# A nanobody against the phenylalanine face of a MoaD/ThiS protein

A phenylalanine on one of the target's strands sat at the center of this site, with nanobody side chains gathered around its ring. The target was a MoaD/ThiS family protein from the Nitrospinae/Tectomicrobia group. All structures and binding effects here were computed, not measured.

Target sequence: MKIQLRLYADFEEKMPSTLEEDGSASIEFEKGAEVKDILDRYKISYEDAYVILLNGRHAKKETLLIEGAELCIFPPVVGG

Starting nanobody: EVQLVESGGGLVQAGGSLRLSCVASGIDISYGFVAWYRQPPGNERDWVATILGGGPYYADSVKGRFTVSRDNAKNTLYLQMNSLEPEDTATYYCWDQEADIWGQGTLVTVSS

Co-folded model of the target and the binder:
Amino acid sequence: MKIQLRLYADFEEKMPSTLEEDGSASIEFEKGAEVKDILDRYKISYEDAYVILLNGRHAKKETLLIEGAELCIFPPVVGG
Amino acid sequence: EVQLVESGGGLVQAGGSLRLSCVASGIDISYGFVAWYRQPPGNERDWVATILGGGPYYADSVKGRFTVSRDNAKNTLYLQMNSLEPEDTATYYCWDQEADIWGQGTLVTVSS
């Protein structure tokens, strides 16, 4: 199964080297995977996943991933 | 008391513009994730735009048409909406992540 991943702000450096034209990354995951599996893969602590959006809607680390969905993750603000 | 109050919604023809305001009281929205969301009729609230750190970020559906900004002295978040389309019809809310609070929303109706 595939999703479109967008990591914002300080997380942008964690994005894969190969990106789509829109700046997202197409990533593969096993069926039944959750948002937390993506956080683990990209070494984002669960506390640092400040805002999680799945297809533009609030999600939690326990939310199941959906085929073809866009996953957006924002960090906390550092320094203001 | 912590409060977010949206304003600026109304009825507008397709191709028109509106500017929304979200005034915060009891919390400081100068730093952190503060954002505009919209809820189309019969749907859930979808993220539209945010200011986080130094830069604005937009949902793909509104890029190039909407501009989010923040006036820290007025503790106010703005959304300038240009080239409005009927699919932009929704109740627009602001949300502050730190307080986990929503405003009451302001209705935008775009007629064809």
């Amino acid at each position: 199964m595939k999703i479109q991943l967008r990591l914002y702000a300080d997380f942008e450096e964690k994005m894969p080297s190969t990106l789509e034209e829109d700046g997202s990354a197409s990533i593969e995951f096993e069926k039944g995977a959750e948002v937390k599996d993506i956080l683990d893969r990209y070494k984002i602590s669960y506390e640092d996943a400040y805002v999680i959006l799945l297809n533009g809607r609030h999600a939690k680390k326990e939310t199941l991933l959906i085929e073809g969905a866009e996953l957006c993750i924002f960090p906390p603000v550092v320094g203001g | 008391e912590v409060q977010l109050v949206e304003s600026g919604g109304g009825l507008v023809q397709a191709g028109g513009s509106l500017r929304l305001s979200c005034v915060a009281s009891g919390i400081d929205i100068s730093y952190g994730f503060v954002a505009w969301y919209r809820q189309p009729p019969g749907n859930e609230r979808d993220w539209v735009a945010t200011i986080l750190g130094g830069g604005p970020y937009y949902a793909d559906s509104v890029k190039g048409r909407f501009t989010v900004s923040r006036d820290n002295a007025k503790n106010t978040l703005y959304l300038q909406m240009n080239s409005l389309e009927p699919e932009d019809t929704a109740t627009y809310y602001c949300w502050d992540q730190e307080a986990d609070i929503w405003g009451q929303g302001t209705l935008v109706t775009v007629s064809s």

Numbering runs sequentially along each chain, not by an antibody scheme. The phenylalanine, target F74, was touched by binder F33, W47, T50, L52 and Y57. Nearby, CDR3 lay over target Y50 and V51, while the framework met target R57 and H58. Each candidate was built from, and compared with, the best design so far.

## The CDR3 and CDR2 contacts

Given Q97R, predicted binding rose. The CDR3 glutamine had hydrogen-bonded to target Y50 and rested against Y50 and V51. Arginine kept that packing but bonded to the Y50 backbone, which its longer reach may have favored. This became the best design so far.

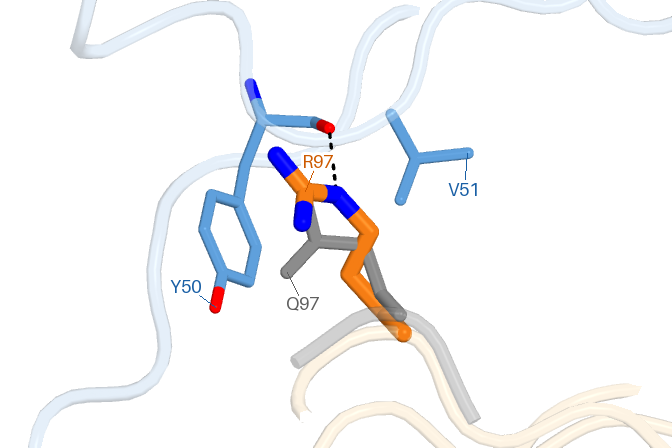
Q97R beside target Y50 and V51, with the old side chain gray, the new one orange and target residues blue. These views use one predicted model apiece and draw its polar contacts as dashes; the text follows the consensus of the predictions, so the two can differ.

Predicted affinity after L52H was about unchanged. Like leucine, the CDR2 histidine lay against target F74, P75 and V77, and it added a hydrogen bond to the P75 backbone. The cost of burying a polar ring may have offset that bond. Leucine stayed.

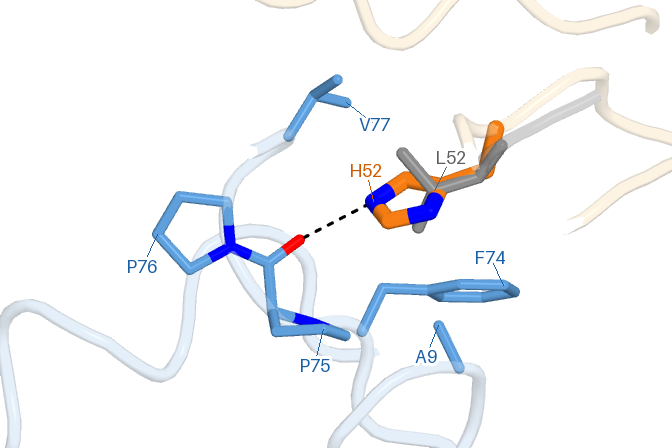
L52H with target A9, F74, P75, P76 and V77.

If Y57R was introduced, binding was expected to weaken. The CDR2 tyrosine had covered target Y8, A9 and F74. Arginine kept only Y8 and formed a salt bridge with target E12, apparently a poor trade for aromatic packing. Tyrosine was retained.

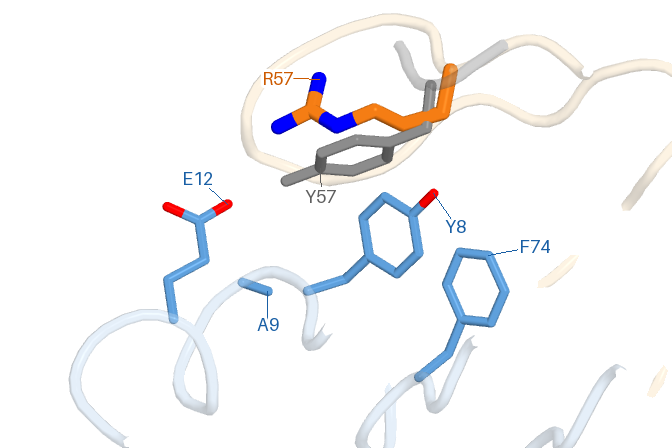
Y57R with target Y8, A9, E12 and F74.

## CDR1 and the neighboring loops

Under F33G+E98P, modelled binding was far worse. The candidate could not be placed reliably on the target and was dropped. Glycine removed the CDR1 ring that had touched target V51 and F74, while proline removed a CDR3 hydrogen bond to target Y50. Either could have been responsible.

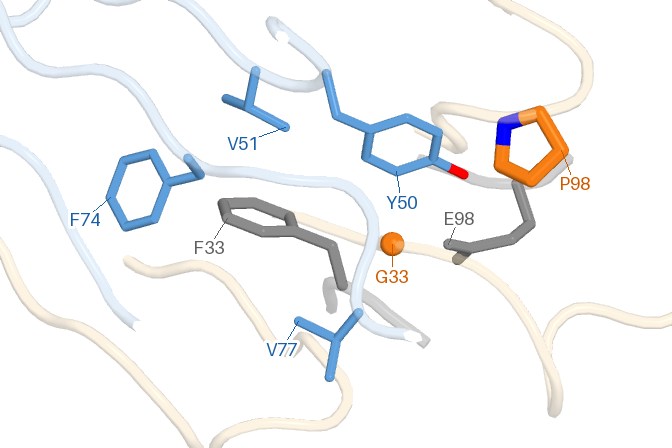
F33G+E98P with target Y50, V51, F74 and V77.

When Y31T+F33L+L52H was applied, binding was predicted to strengthen. Binder Y31 had lacked a steady contact, whereas T31 reached target G80. L33 kept target V51 and F74 and added Y50. H52 now also touched target A9 and bonded to the backbones of P75 and P76. Since L52H alone had been neutral, the gain probably needed one or both CDR1 mutations. All three were carried forward.

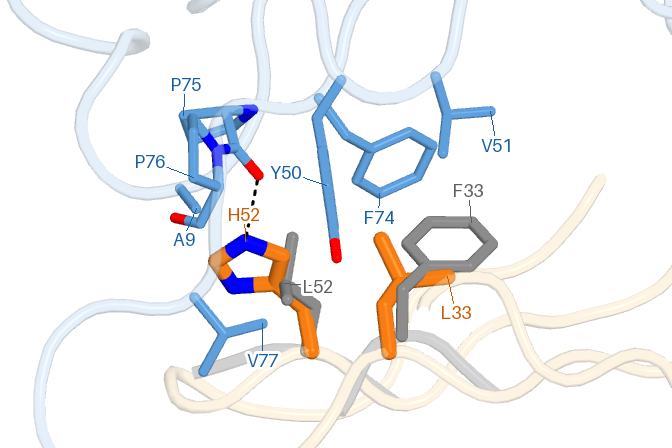
L52H and F33L with target A9, Y50, V51, F74, P75, P76 and V77.

Computed binding, given L33V, dropped sharply. Valine touched target Y50 and V77 but lost V51 and F74, and binder H52 and Y57 both lost interactions with target A9. The shorter, β-branched side chain seemed unable to fill the hydrophobic space, so leucine stayed.

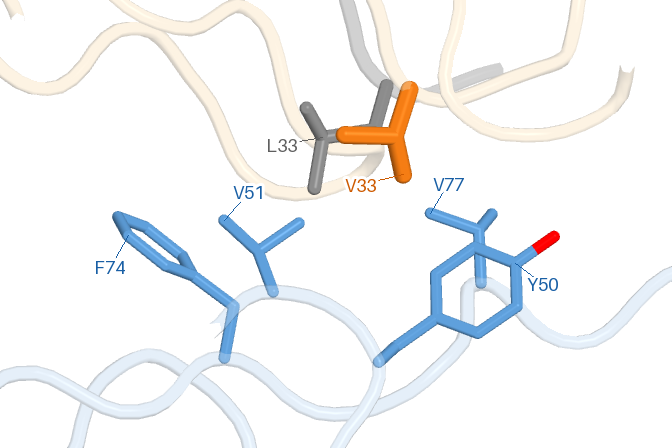
L33V with target Y50, V51, F74 and V77.

Predicted affinity after L33W+R97K was greatly reduced. Tryptophan still met target V51 and F74, and lysine reproduced arginine's contacts. However, binder H52 slipped off target A9 and P75 and picked up Y50, while binder Y37 left target L53. The bulky indole may have displaced its neighbors, though lysine could not be cleared. Neither was kept.

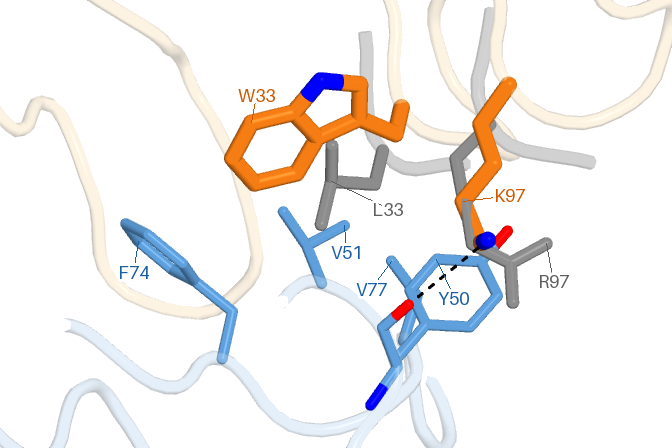
L33W+R97K with target Y50, V51, F74 and V77.

If G55S+E98D was introduced, binding was expected to improve. Binder position 55, in CDR2, had no steady target contact before or after. The shorter aspartate preserved glutamate's hydrogen bond to target Y50, and binder L33 lost its touch on that tyrosine. These contacts did not explain the gain. The pair joined the best design so far.

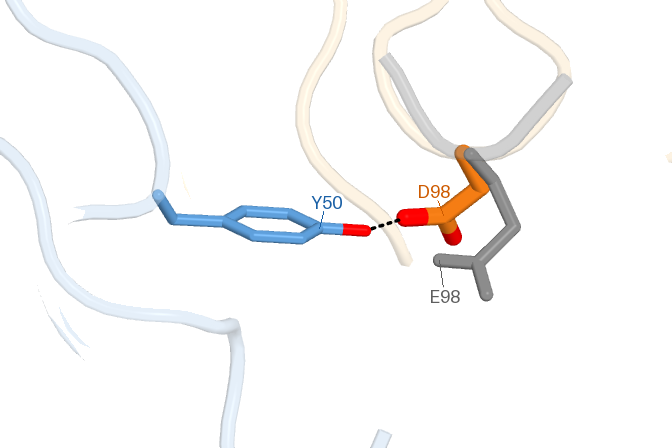
E98D beside target Y50.

Under L33V+Y57H+W95N, modelled binding was much worse. Valine again lost target V51 and F74, histidine kept target Y8 and F74 but not A9, and asparagine gave up the CDR3 tryptophan's hold on target V51 and H58. L33V had already been damaging alone, so the cost of the other two was unclear. The candidate was discarded.

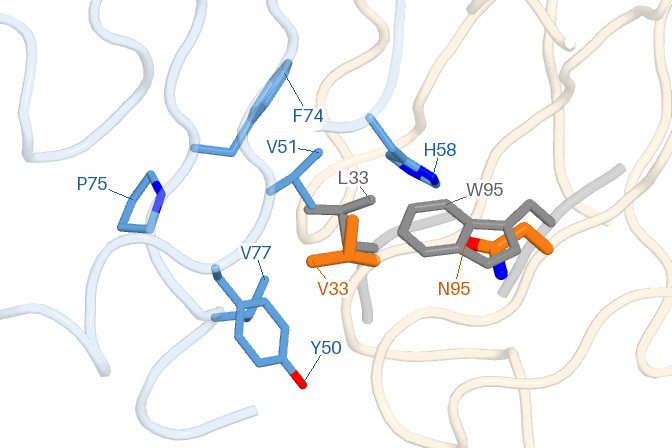
L33V and W95N with target Y50, V51, H58, F74, P75 and V77.

When L33M was applied, predicted binding held roughly steady. Methionine reached target V51 and F74 just as leucine had, suggesting that a flexible hydrophobe of similar size could do the same job. Leucine remained.

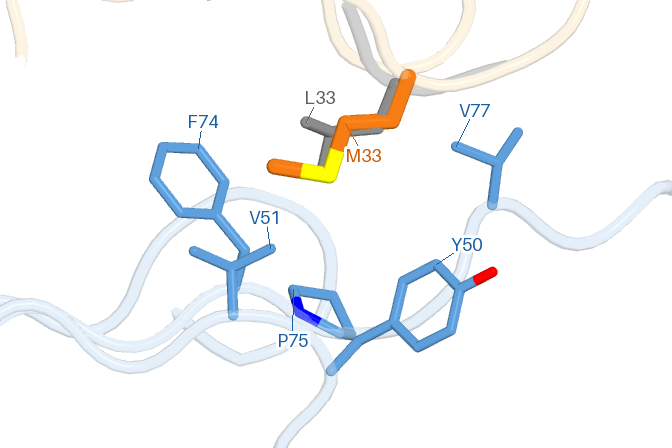
L33M with target Y50, V51, F74, P75 and V77.

## Around target Y50 and the proline loop

Given R97V, predicted binding fell steeply. Valine still touched target Y50 and V51, but its side chain could not hydrogen-bond to the Y50 backbone. Binder L33 also shifted from target V51 and F74 to Y50, so arginine may have helped seat CDR1 as well. Arginine was kept.

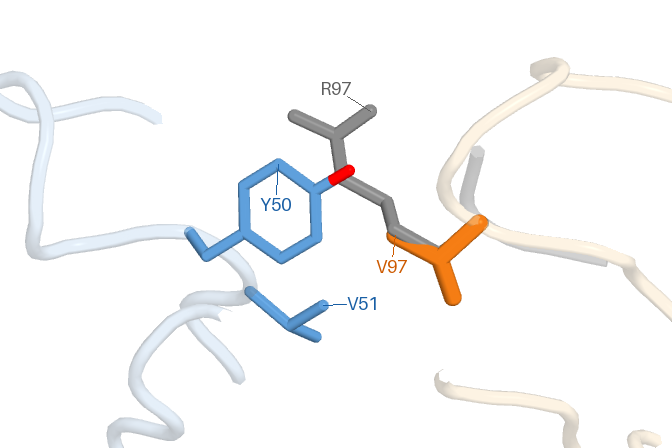
R97V beside target Y50 and V51.

Computed affinity after H52M+R97W was far lower, and no trustworthy bound arrangement emerged. The mutations replaced both the histidine bonded to the backbone of target P75 and P76 and the arginine bonded to that of target Y50. Their effects could not be separated, and neither was adopted.

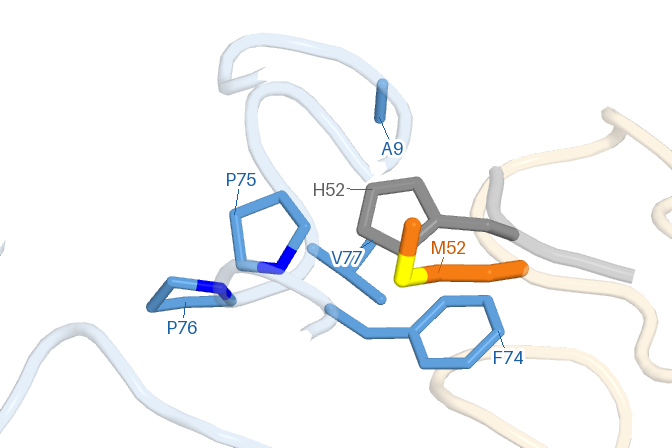
H52M with target A9, F74, P75, P76 and V77.

If L33W+H52L+R97H was introduced, binding was expected to weaken greatly. Tryptophan spread onto target Y50 and V77, and H97 matched arginine's contacts. Leucine, though, lost target A9 and the backbone bonds to P75 and P76. Binder Y37 and W47 also lost packing against target L53 and G56, respectively, suggesting a shifted fit. The candidate was set aside.

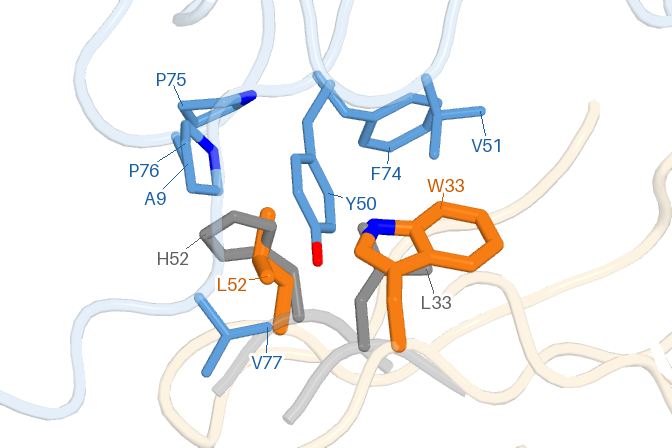
H52L and L33W with target A9, Y50, V51, F74, P75, P76 and V77.

Under R97N+D98N, modelled binding was far worse. N98 still hydrogen-bonded to target Y50, but N97 lost both the Y50 backbone bond and target V51. Asparagine was probably too short at 97, although removing the two charges could also have mattered. The pair was not kept.

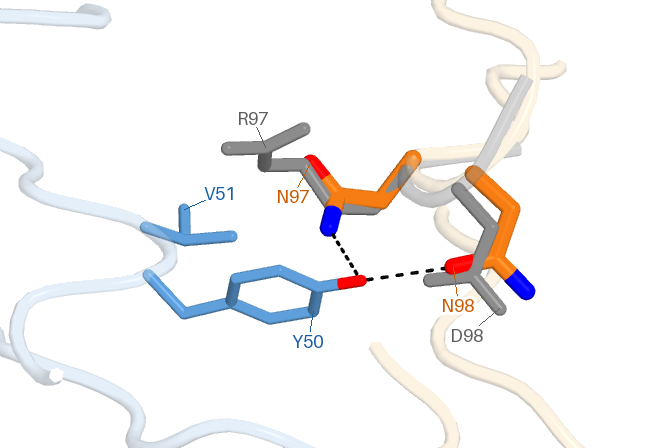
R97N+D98N beside target Y50 and V51.

When Y57V+Y58W+R97Y was applied, predicted binding weakened severely, leaving no dependable model of the complex. Binder Y58 had made no steady contact, so losing Y57's cover of target Y8, A9 and F74, or R97's backbone bond, seemed likelier causes. None was carried forward.

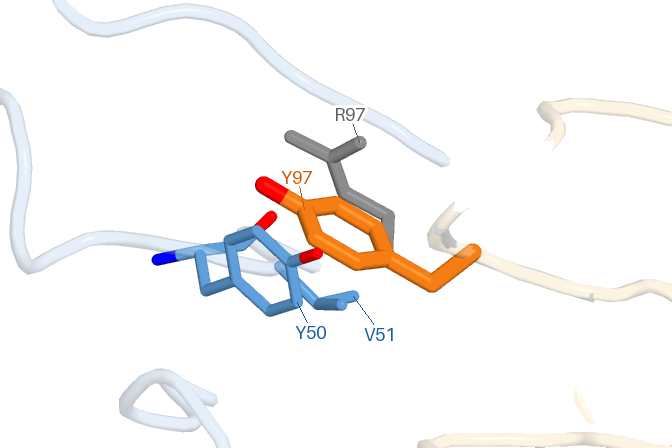
R97Y laid onto the earlier design's pose, beside target Y50 and V51.

Computed binding, given L33W+T50I+G53R, dropped a long way. Tryptophan made broad contact, including backbone bonds to target P75 and P76. Binder I50 added target V51 to threonine's F74 contact, and R53 only grazed target V78, as glycine had V77. Meanwhile binder H52 moved from target A9 and F74 toward V78, and binder Y37 lost packing against target H58. The new contacts apparently came at the expense of established ones, and the candidate was dropped.

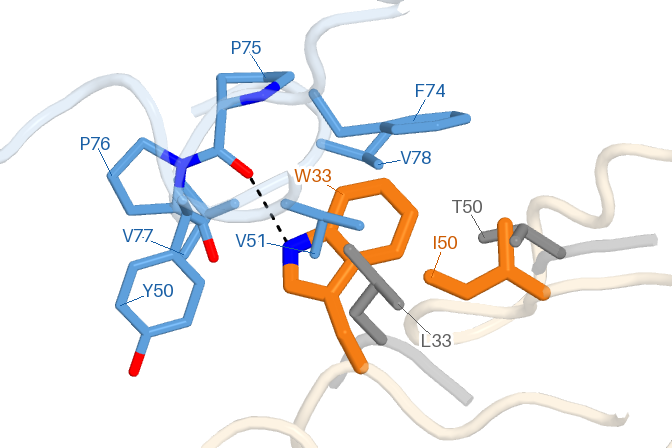
L33W and T50I with target Y50, V51, F74, P75, P76, V77 and V78.

## The whole interface

The best design overall carried Y31T+F33L+L52H+G55S+Q97R+E98D. It was predicted to bind far better than the starting nanobody, with a confidently modelled interface.

Final nanobody: EVQLVESGGGLVQAGGSLRLSCVASGIDISTGLVAWYRQPPGNERDWVATIHGGSPYYADSVKGRFTVSRDNAKNTLYLQMNSLEPEDTATYYCWDRDADIWGQGTLVTVSS

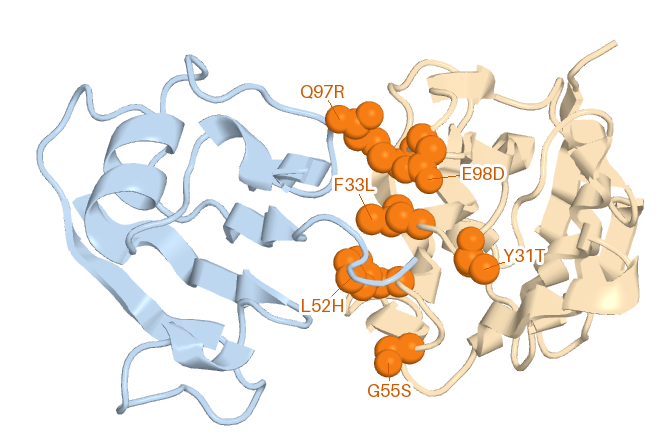
The final complex, with the target pale blue, the binder pale orange and side chains that differ from the start as orange spheres.

The predictions favored a medium-sized hydrophobe, leucine or methionine, at binder position 33 against target V51 and F74. They favored arginine at 97, reaching the target Y50 backbone, and tyrosine at 57, covering target Y8, A9 and F74. Histidine at 52, bonded to the target's proline loop, paid off only alongside the CDR1 mutations, and aspartate at 98 was tested only together with S55.

The rest of the interface was never varied singly. Binder Y37, W95 and W102 surrounded target H58, W47 and T50 flanked target F74, E44 and D46 paired with target R57, and D60 paired with target R6.

The predictions argued against valine at 33 or 97 and against arginine at 57. Tryptophan at 33 also looked risky, since every combination containing it fared far worse. Overall, they favored side chains that filled the space around target F74 and reached nearby backbone without displacing their neighbors.